Client: What is the target, and where does the binder sit?

Consultant: It is an actinomycete single-stranded DNA-binding protein. The site spans a short helix and neighbouring strands and loops. All structures and outcomes here are computed, not measured.

Client: The target sequence is: MSTSEHAAAPPSALGDNDDCNAIALRGRLSGEVEFREIPSGSTVAVWRLVVRRTTRDLNSSVTVDTIDCESFSKQVMRSAGRWSDGDRVEVEGALRRRFWQTPAGARSRYVVDVRAARKGAVRRET

The starting nanobody, numbered sequentially along its chain, is: QVQLQESGGGLVQPGGSLRLSCAASGFTSSIKSMRWYRQAPGEEREFVAFISFEVDLINYADSVKGRFTISRDNGKNTLYLQMNSLKPEDTAVYFCVAIIGMDDKSWGQGTQVTVSS

Computed backbone of the complex, before any changes:
């Protein structure tokens, strides 16, 4: 008994591998959103999202993660222009590792490349 | 350091207009964007309008879109908020804010706008 794998469509189509890189976060904006022009002339929005941990790290007293976010999406940037420090924000995107050179050598950091974002419900205090 | 001075507030009838000004001084070249906020008594501060100095981006709160216009004067580091078709709900202290960085901002002292029949 043989399989029909040989009849499958060619794997050469863009985005037809099994790899997955999907990030969804909900947290609070820490500080203000910045809008920057990169050397290519494109605009990027950058911000920090604070996300509380549900389980403590065994070797750390840290209770939150501060996650670097960026977006090149015009729709996300339009939304982000309205956000204020402390707003609840939901984001969806992909994890990216960015590299750059400094006099002290190559540096890198992880950032969420946000493709969809929305402001959450208004903050409620009891 | 950046210092902000608002002006142009006052009392106006419903349907009237006001233009708020926010003059920036000090290290004004460090300003990346500016905002207007407003706060009514007993309420939380509310976003009104945003303009970036770094990119071509302007944003408004839905409640003021089409009625308010944010702009700035060329070469004078002055921000404006033109407020048309004013409603009693627009009554608040209006604050100008300069954004220098993610953790660095300066607030004006505010100017009172009162819309009353």
């Amino acid at each position: 008994m043989s399989t029909s794998e040989h009849a499958a469509a060619p794997p050469s189509a863009l985005g037809d591998n099994d790899d997955c890189n999907a990030i969804a976060l909900r947290g609070r904006l820490s500080g203000e959103v910045e809008f920057r022009e990169i050397p290519s002339g494109s605009t990027v929005a950058v911000w920090r999202l604070v996300v509380r941990r549900t389980t403590r790290d065994l070797n750390s007293s840290v209770t939150v993660d501060t996650i670097d976010c960026e977006s090149f999406s015009k729709q996300v940037m339009r939304s982000a222009g309205r956000w204020s420090d402390g707003d609840r924000v939901e984001v969806e995107g992909a994890l990216r590792r960015r590299f750059w050179q400094t006099p002290a050598g190559a540096r890198s950091r992880y950032v969420v490349d946000v493709r969809a974002a929305r402001k959450g419900a208004v903050r409620r205090e009891t | 350091q950046v210092q902000l001075q608002e002006s142009g507030g006052g009392l106006v009838q419903p349907g009237g207009s006001l233009r708020l000004s926010c003059a920036a001084s000090g290290f004004t070249s460090s300003i990346k964007s500016m905002r207007w906020y407003r706060q009514a008594p007993g309420e939380e501060r509310e976003f009104v309008a945003f303009i970036s100095f770094e990119v071509d981006l302007i944003n408004y709160a839905d409640s003021v879109k089409g009625r308010f216009t944010i702009s700035r004067d060329n070469g004078k580091n002055t921000l404006y908020l033109q407020m048309n078709s004013l409603k009693p709900e627009d009554t608040a202290v209006y604050f100008c804010v300069a954004i220098i960085g993610m953790d660095d901002k300066s607030w004006g002292q505010g100017t009172q706008v009162t819309v009353s029949s």

In the first round, is binding impaired by aspartate in place of the binder's Asn59?

Consultant: No, predicted binding is preserved, and the baseline, our best design so far, stays. In the CDR2 loop, Asn59 hydrogen-bonds to the backbone of target Arg78. Aspartate trades that for a salt bridge with target Arg82, apparently an even exchange.

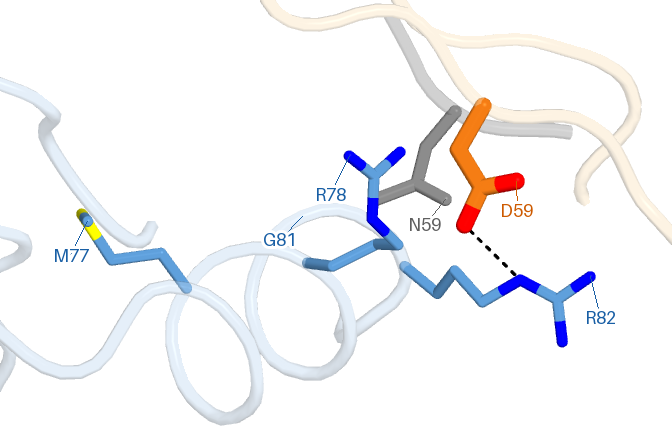
Aspartate in place of Asn59 near target Arg78 and Arg82, with the old side chain gray, the new one orange and target residues blue. Only one of the repeated predictions is pictured each time, with dashes for its possible hydrogen bonds; the discussion ignores those that don't recur across predictions.

Client: What is your best estimate for glutamine in place of Glu54 with threonine in place of Asp103?

Consultant: Binding weakens, by this estimate, and the pose is uncertain. Glu54 only grazes target Phe35, while Asp103, in CDR3, pairs with target Arg48. Both charges disappear, so neither substitution can be singled out.

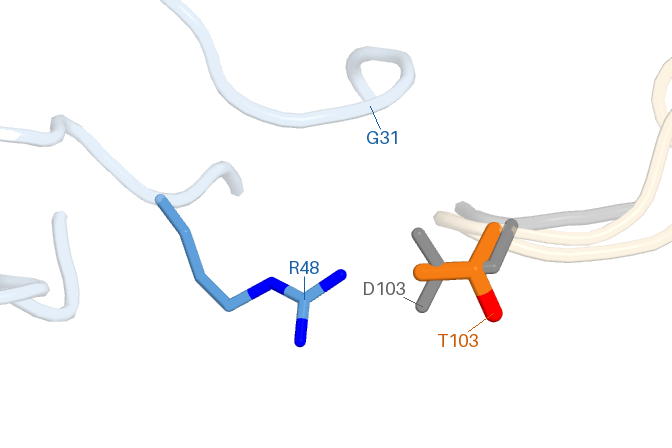
Threonine in place of Asp103, near target Gly31 and Arg48.

Client: Would you expect proline in place of Ser52, with phenylalanine in place of Ile99, to destabilise the complex?

Consultant: Yes, severely, with no reliable pose predicted. Ser52 has no steady partner, but proline could distort CDR2. Alternatively, a bulky ring may not fit where Ile99 rests against target Glu32.

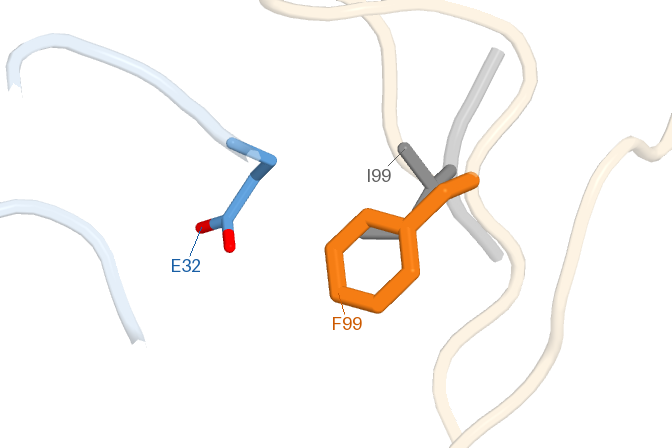
Phenylalanine in place of Ile99, near target Glu32.

Client: Is binding impaired by histidine in place of Leu57 plus threonine in place of Ile99?

Consultant: Yes, predicted binding falls sharply, and the pose is doubtful. Leu57 lies against target Phe35, and Ile99 against target Glu32. Making both more polar may spoil that packing.

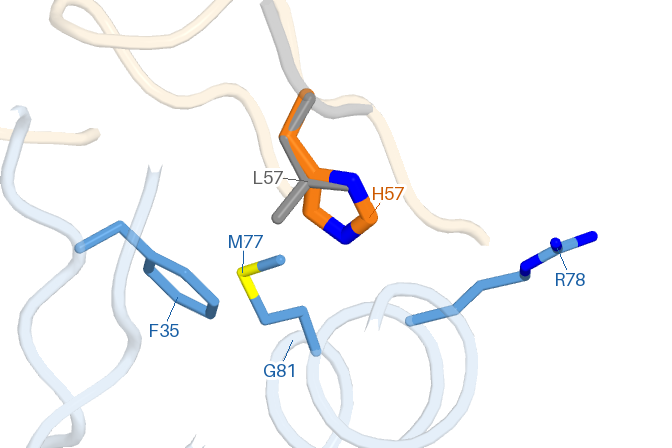
Histidine in place of Leu57, laid onto the earlier design's pose, near target Phe35, Met77 and Arg78.

Client: Does phenylalanine in place of Leu57, with glycine in place of Lys105, strengthen, weaken or preserve binding?

Consultant: It greatly weakens predicted binding, leaving no dependable pose. Glycine cannot keep Lys105's salt bridges to target Glu32 and Asp85, and the larger ring might crowd target Phe35. Either could be responsible.

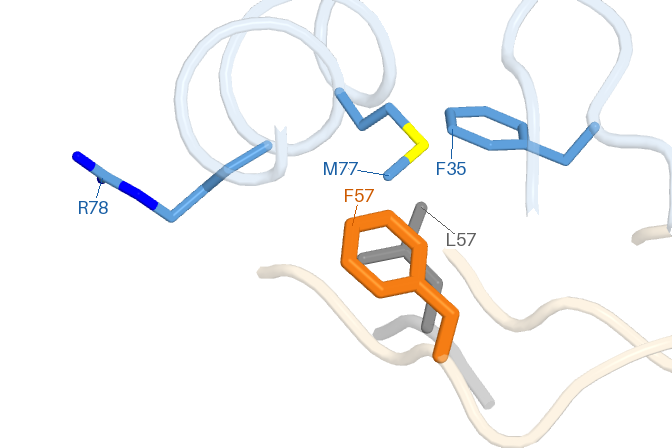
Phenylalanine in place of Leu57, near target Phe35, Met77 and Arg78.

Client: Would threonine in place of Ile58, with aspartate in place of Asn59, destabilise the complex?

Consultant: No, it is likely stabilised, and this becomes the baseline. Ile58 has no steady contact, whereas Thr58's backbone hydrogen-bonds to target Arg78. Asp59 bridges to target Arg82 while still touching Arg78. Since aspartate alone makes little difference, the gain seems to need threonine, by itself or in combination.

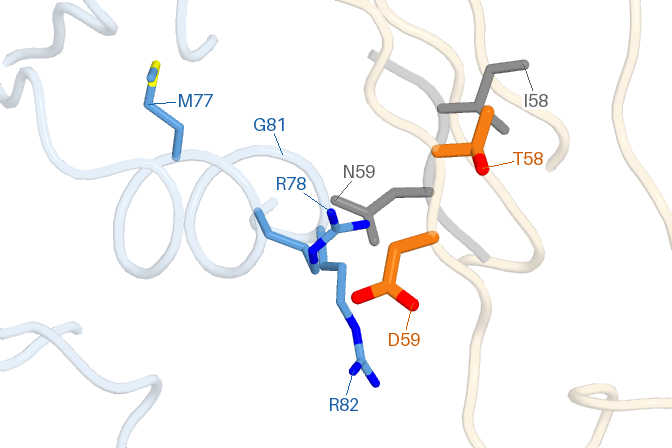
Threonine in place of Ile58 and aspartate in place of Asn59, near target Arg78 and Arg82.

Client: Is binding impaired by tyrosine in place of the binder's Arg35?

Consultant: Yes, heavily in the prediction, with no trustworthy pose. This CDR1 arginine pairs with target Glu32 and hydrogen-bonds to the backbone of target Gly81 and Trp83. Tyrosine lacks its charge and multiple hydrogen-bond donors, which probably explains the loss.

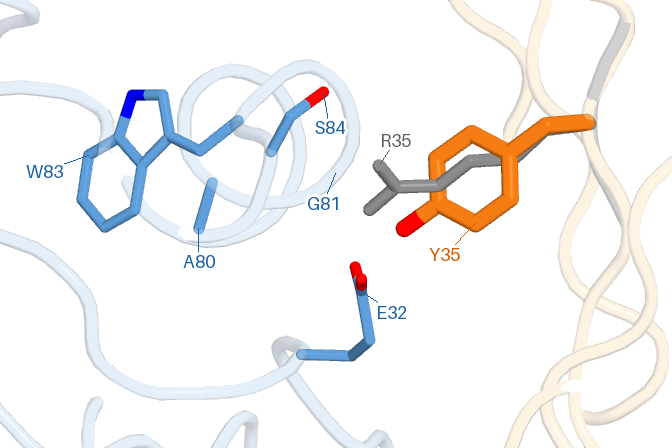
Tyrosine in place of Arg35, laid onto the earlier design's pose, near target Glu32, Gly81 and Trp83.

Client: And your estimate for threonine in place of Arg35 with methionine in place of Leu57?

Consultant: Much weaker binding, by this estimate, and an unresolved pose. Threonine is probably too short for the arginine's bonds. Methionine may also disturb Leu57's fit against target Phe35, Met77 and Arg78.

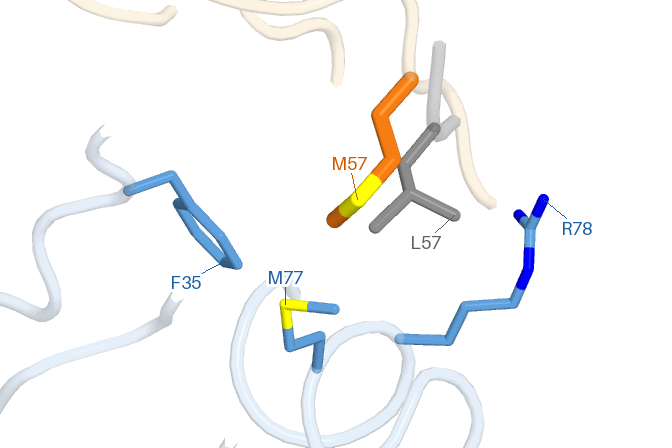
Methionine in place of Leu57, near target Phe35, Met77 and Arg78.

Client: Would leucine in place of Val55, with tyrosine in place of Leu57, destabilise the complex?

Consultant: Yes, a large loss is predicted, with no convincing pose. Val55 touches target Thr43, and Leu57 sits between the target's Phe35 and helix. Enlarging both may overfill the space.

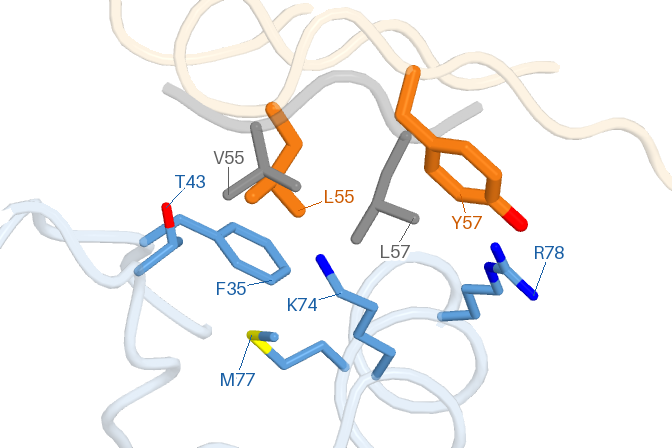
Leucine in place of Val55 and tyrosine in place of Leu57, near target Phe35, Thr43, Met77 and Arg78.

Client: Is binding impaired by leucine in place of both Phe50 and Asp103?

Consultant: Yes, predicted binding drops steeply, and the placement is uncertain. The pair removes a CDR2 ring lying against target Phe35, Gly81 and Arg82, along with the salt bridge to target Arg48.

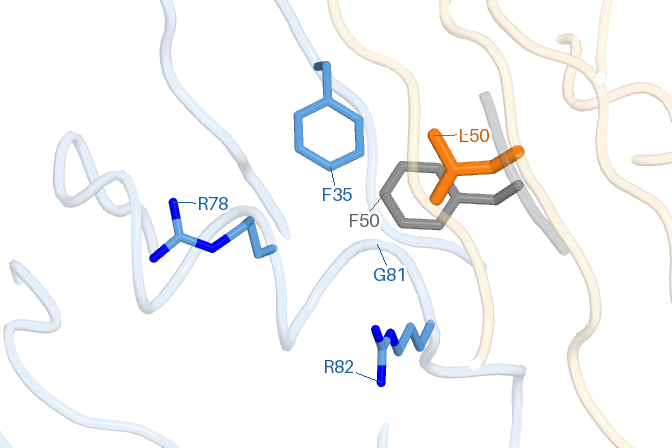
Leucine in place of Phe50, near target Phe35, Gly81 and Arg82.

Client: What do you estimate for asparagine in place of Glu54 with alanine in place of Ile99?

Consultant: Far weaker binding, by this estimate, without a credible pose. In this baseline, Glu54 leans on target Phe35. Alanine may leave a gap beside target Glu32, but the two effects cannot be separated.

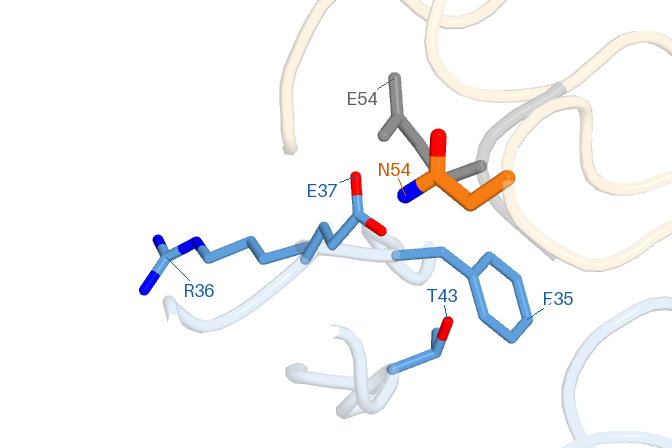
Asparagine in place of Glu54, near target Phe35 and Glu37.

Client: Would leucine in place of Phe50, alone, destabilise the complex?

Consultant: Yes, it is likely destabilised, though less than with Leu103 alongside. Leucine keeps the contact with target Gly81 but loses Phe35 and Arg82, and binder Leu57 loses target Met77. A broad aromatic ring seems necessary to span this surface.

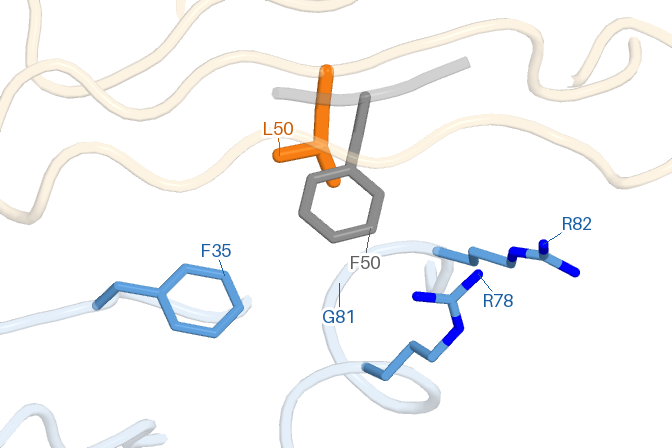
Leucine in place of Phe50, near target Phe35, Arg78, Gly81 and Arg82.

Client: Is binding impaired by aspartate in place of Glu54?

Consultant: Not at all; predicted binding is enhanced, giving a new baseline. Aspartate gives up the contact with target Phe35 and sits near the like charge of target Glu37, so its own contacts don't explain the gain. Binder Phe50 now reaches target Arg78, suggesting that the loop settles differently.

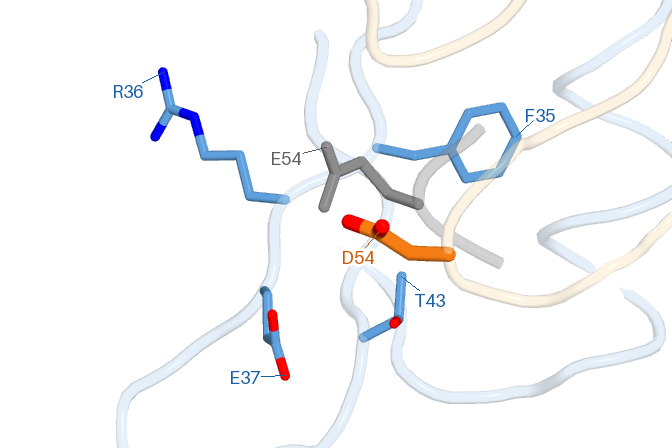
Aspartate in place of Glu54, near target Phe35 and Glu37.

Client: Does tyrosine in place of Phe50, with isoleucine in place of Ser52, strengthen, weaken or preserve binding?

Consultant: It strengthens binding, by this estimate, and both carry forward. Tyrosine loses target Phe35 but hydrogen-bonds to the backbone of target Arg78. Isoleucine offers Phe35 more hydrophobic surface than serine does. Either may help, despite binder Asp62 losing its salt bridge to target Arg82.

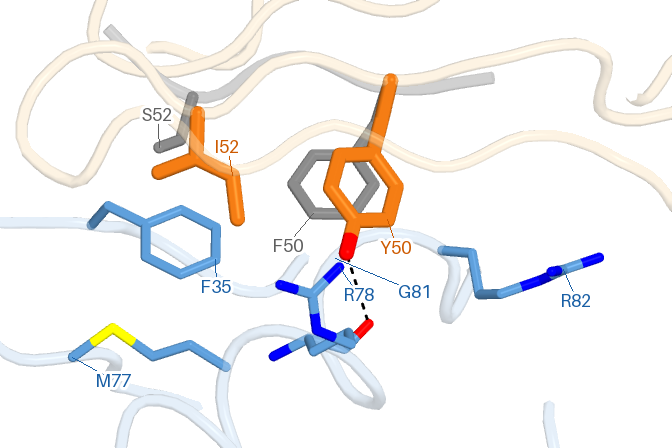
Tyrosine in place of Phe50 and isoleucine in place of Ser52, near target Phe35, Arg78 and Arg82.

Client: Would phenylalanine in place of Tyr50, with threonine in place of Asp54, destabilise the complex?

Consultant: No, it is likely stabilised, and the baseline takes both. Phenylalanine drops the hydrogen bond but still lies against target Arg78, Gly81 and Arg82. Threonine removes the like charge beside target Glu37, touches that residue and hydrogen-bonds to target Thr43, while binder Ile52 reaches target Met77. Threonine is a plausible contributor, though it isn't tried alone.

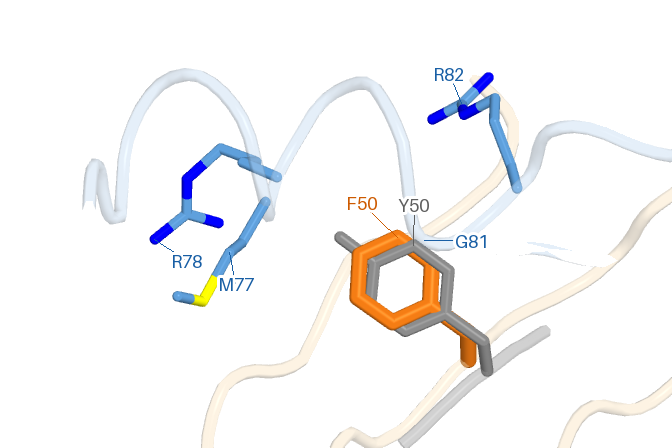
Phenylalanine in place of Tyr50, near target Arg78, Gly81 and Arg82.

Client: Is binding impaired by phenylalanine in place of Ser33 plus tryptophan in place of Asp103?

Consultant: No, predicted binding is about the same, so the baseline stays. In CDR1, phenylalanine keeps serine's contact with target Phe35 and adds Gly81. Tryptophan exchanges the salt bridge to target Arg48 for packing on target Ser30 and Gly31. New packing may offset the loss, so that bridge appears replaceable here.

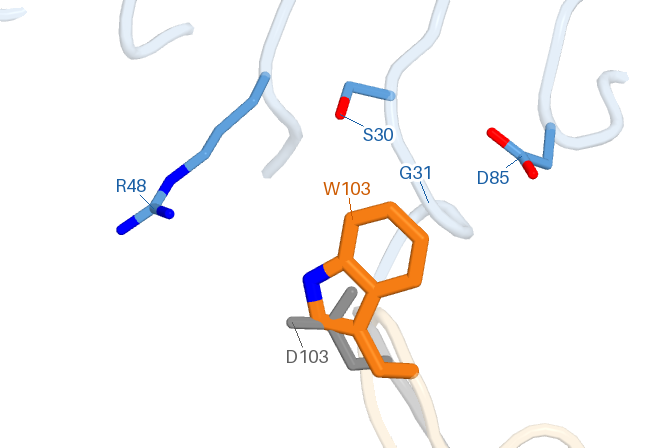
Tryptophan in place of Asp103, near target Ser30, Gly31 and Arg48.

Client: Which design is best overall?

Consultant: The one from round fifteen, carrying Ile52, Thr54, Thr58 and Asp59, with Phe50 restored. It is predicted to bind far better than the start, with a confidently modelled interface.

Its sequence is: QVQLQESGGGLVQPGGSLRLSCAASGFTSSIKSMRWYRQAPGEEREFVAFIIFTVDLTDYADSVKGRFTISRDNGKNTLYLQMNSLKPEDTAVYFCVAIIGMDDKSWGQGTQVTVSS

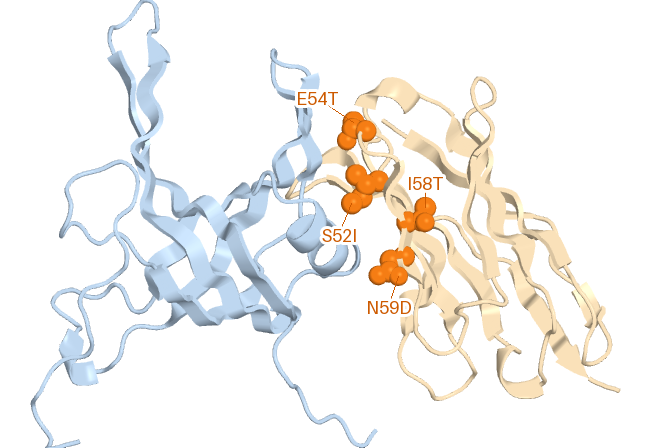
The final complex, with the target pale blue, the binder pale orange and side chains that differ from the start as orange spheres.

Client: What does this target want from a binder?

Consultant: The predictions favor an aromatic ring at binder position 50 against the target helix, with hydrophobic Ile52 and Leu57 covering target Phe35, Met77 and Arg78. They favor small, neutral Thr54 beside target Glu37 and Thr43, and Thr58 together with acidic Asp59 at target Arg78 and Arg82. Binder Arg35 should stay, bonding to the backbone of target Gly81 and Trp83.

In CDR3, the best design keeps Ile99 and positively charged Lys105 against target Glu32, and Met102, never varied, against target Val46, Trp47 and Arg48.

The clearest things to avoid are leucine at binder position 50 and tyrosine at 35. Every variant altering Leu57, Ile99 or Lys105 also fares badly in the predictions, but always alongside another substitution, so those warnings are less certain.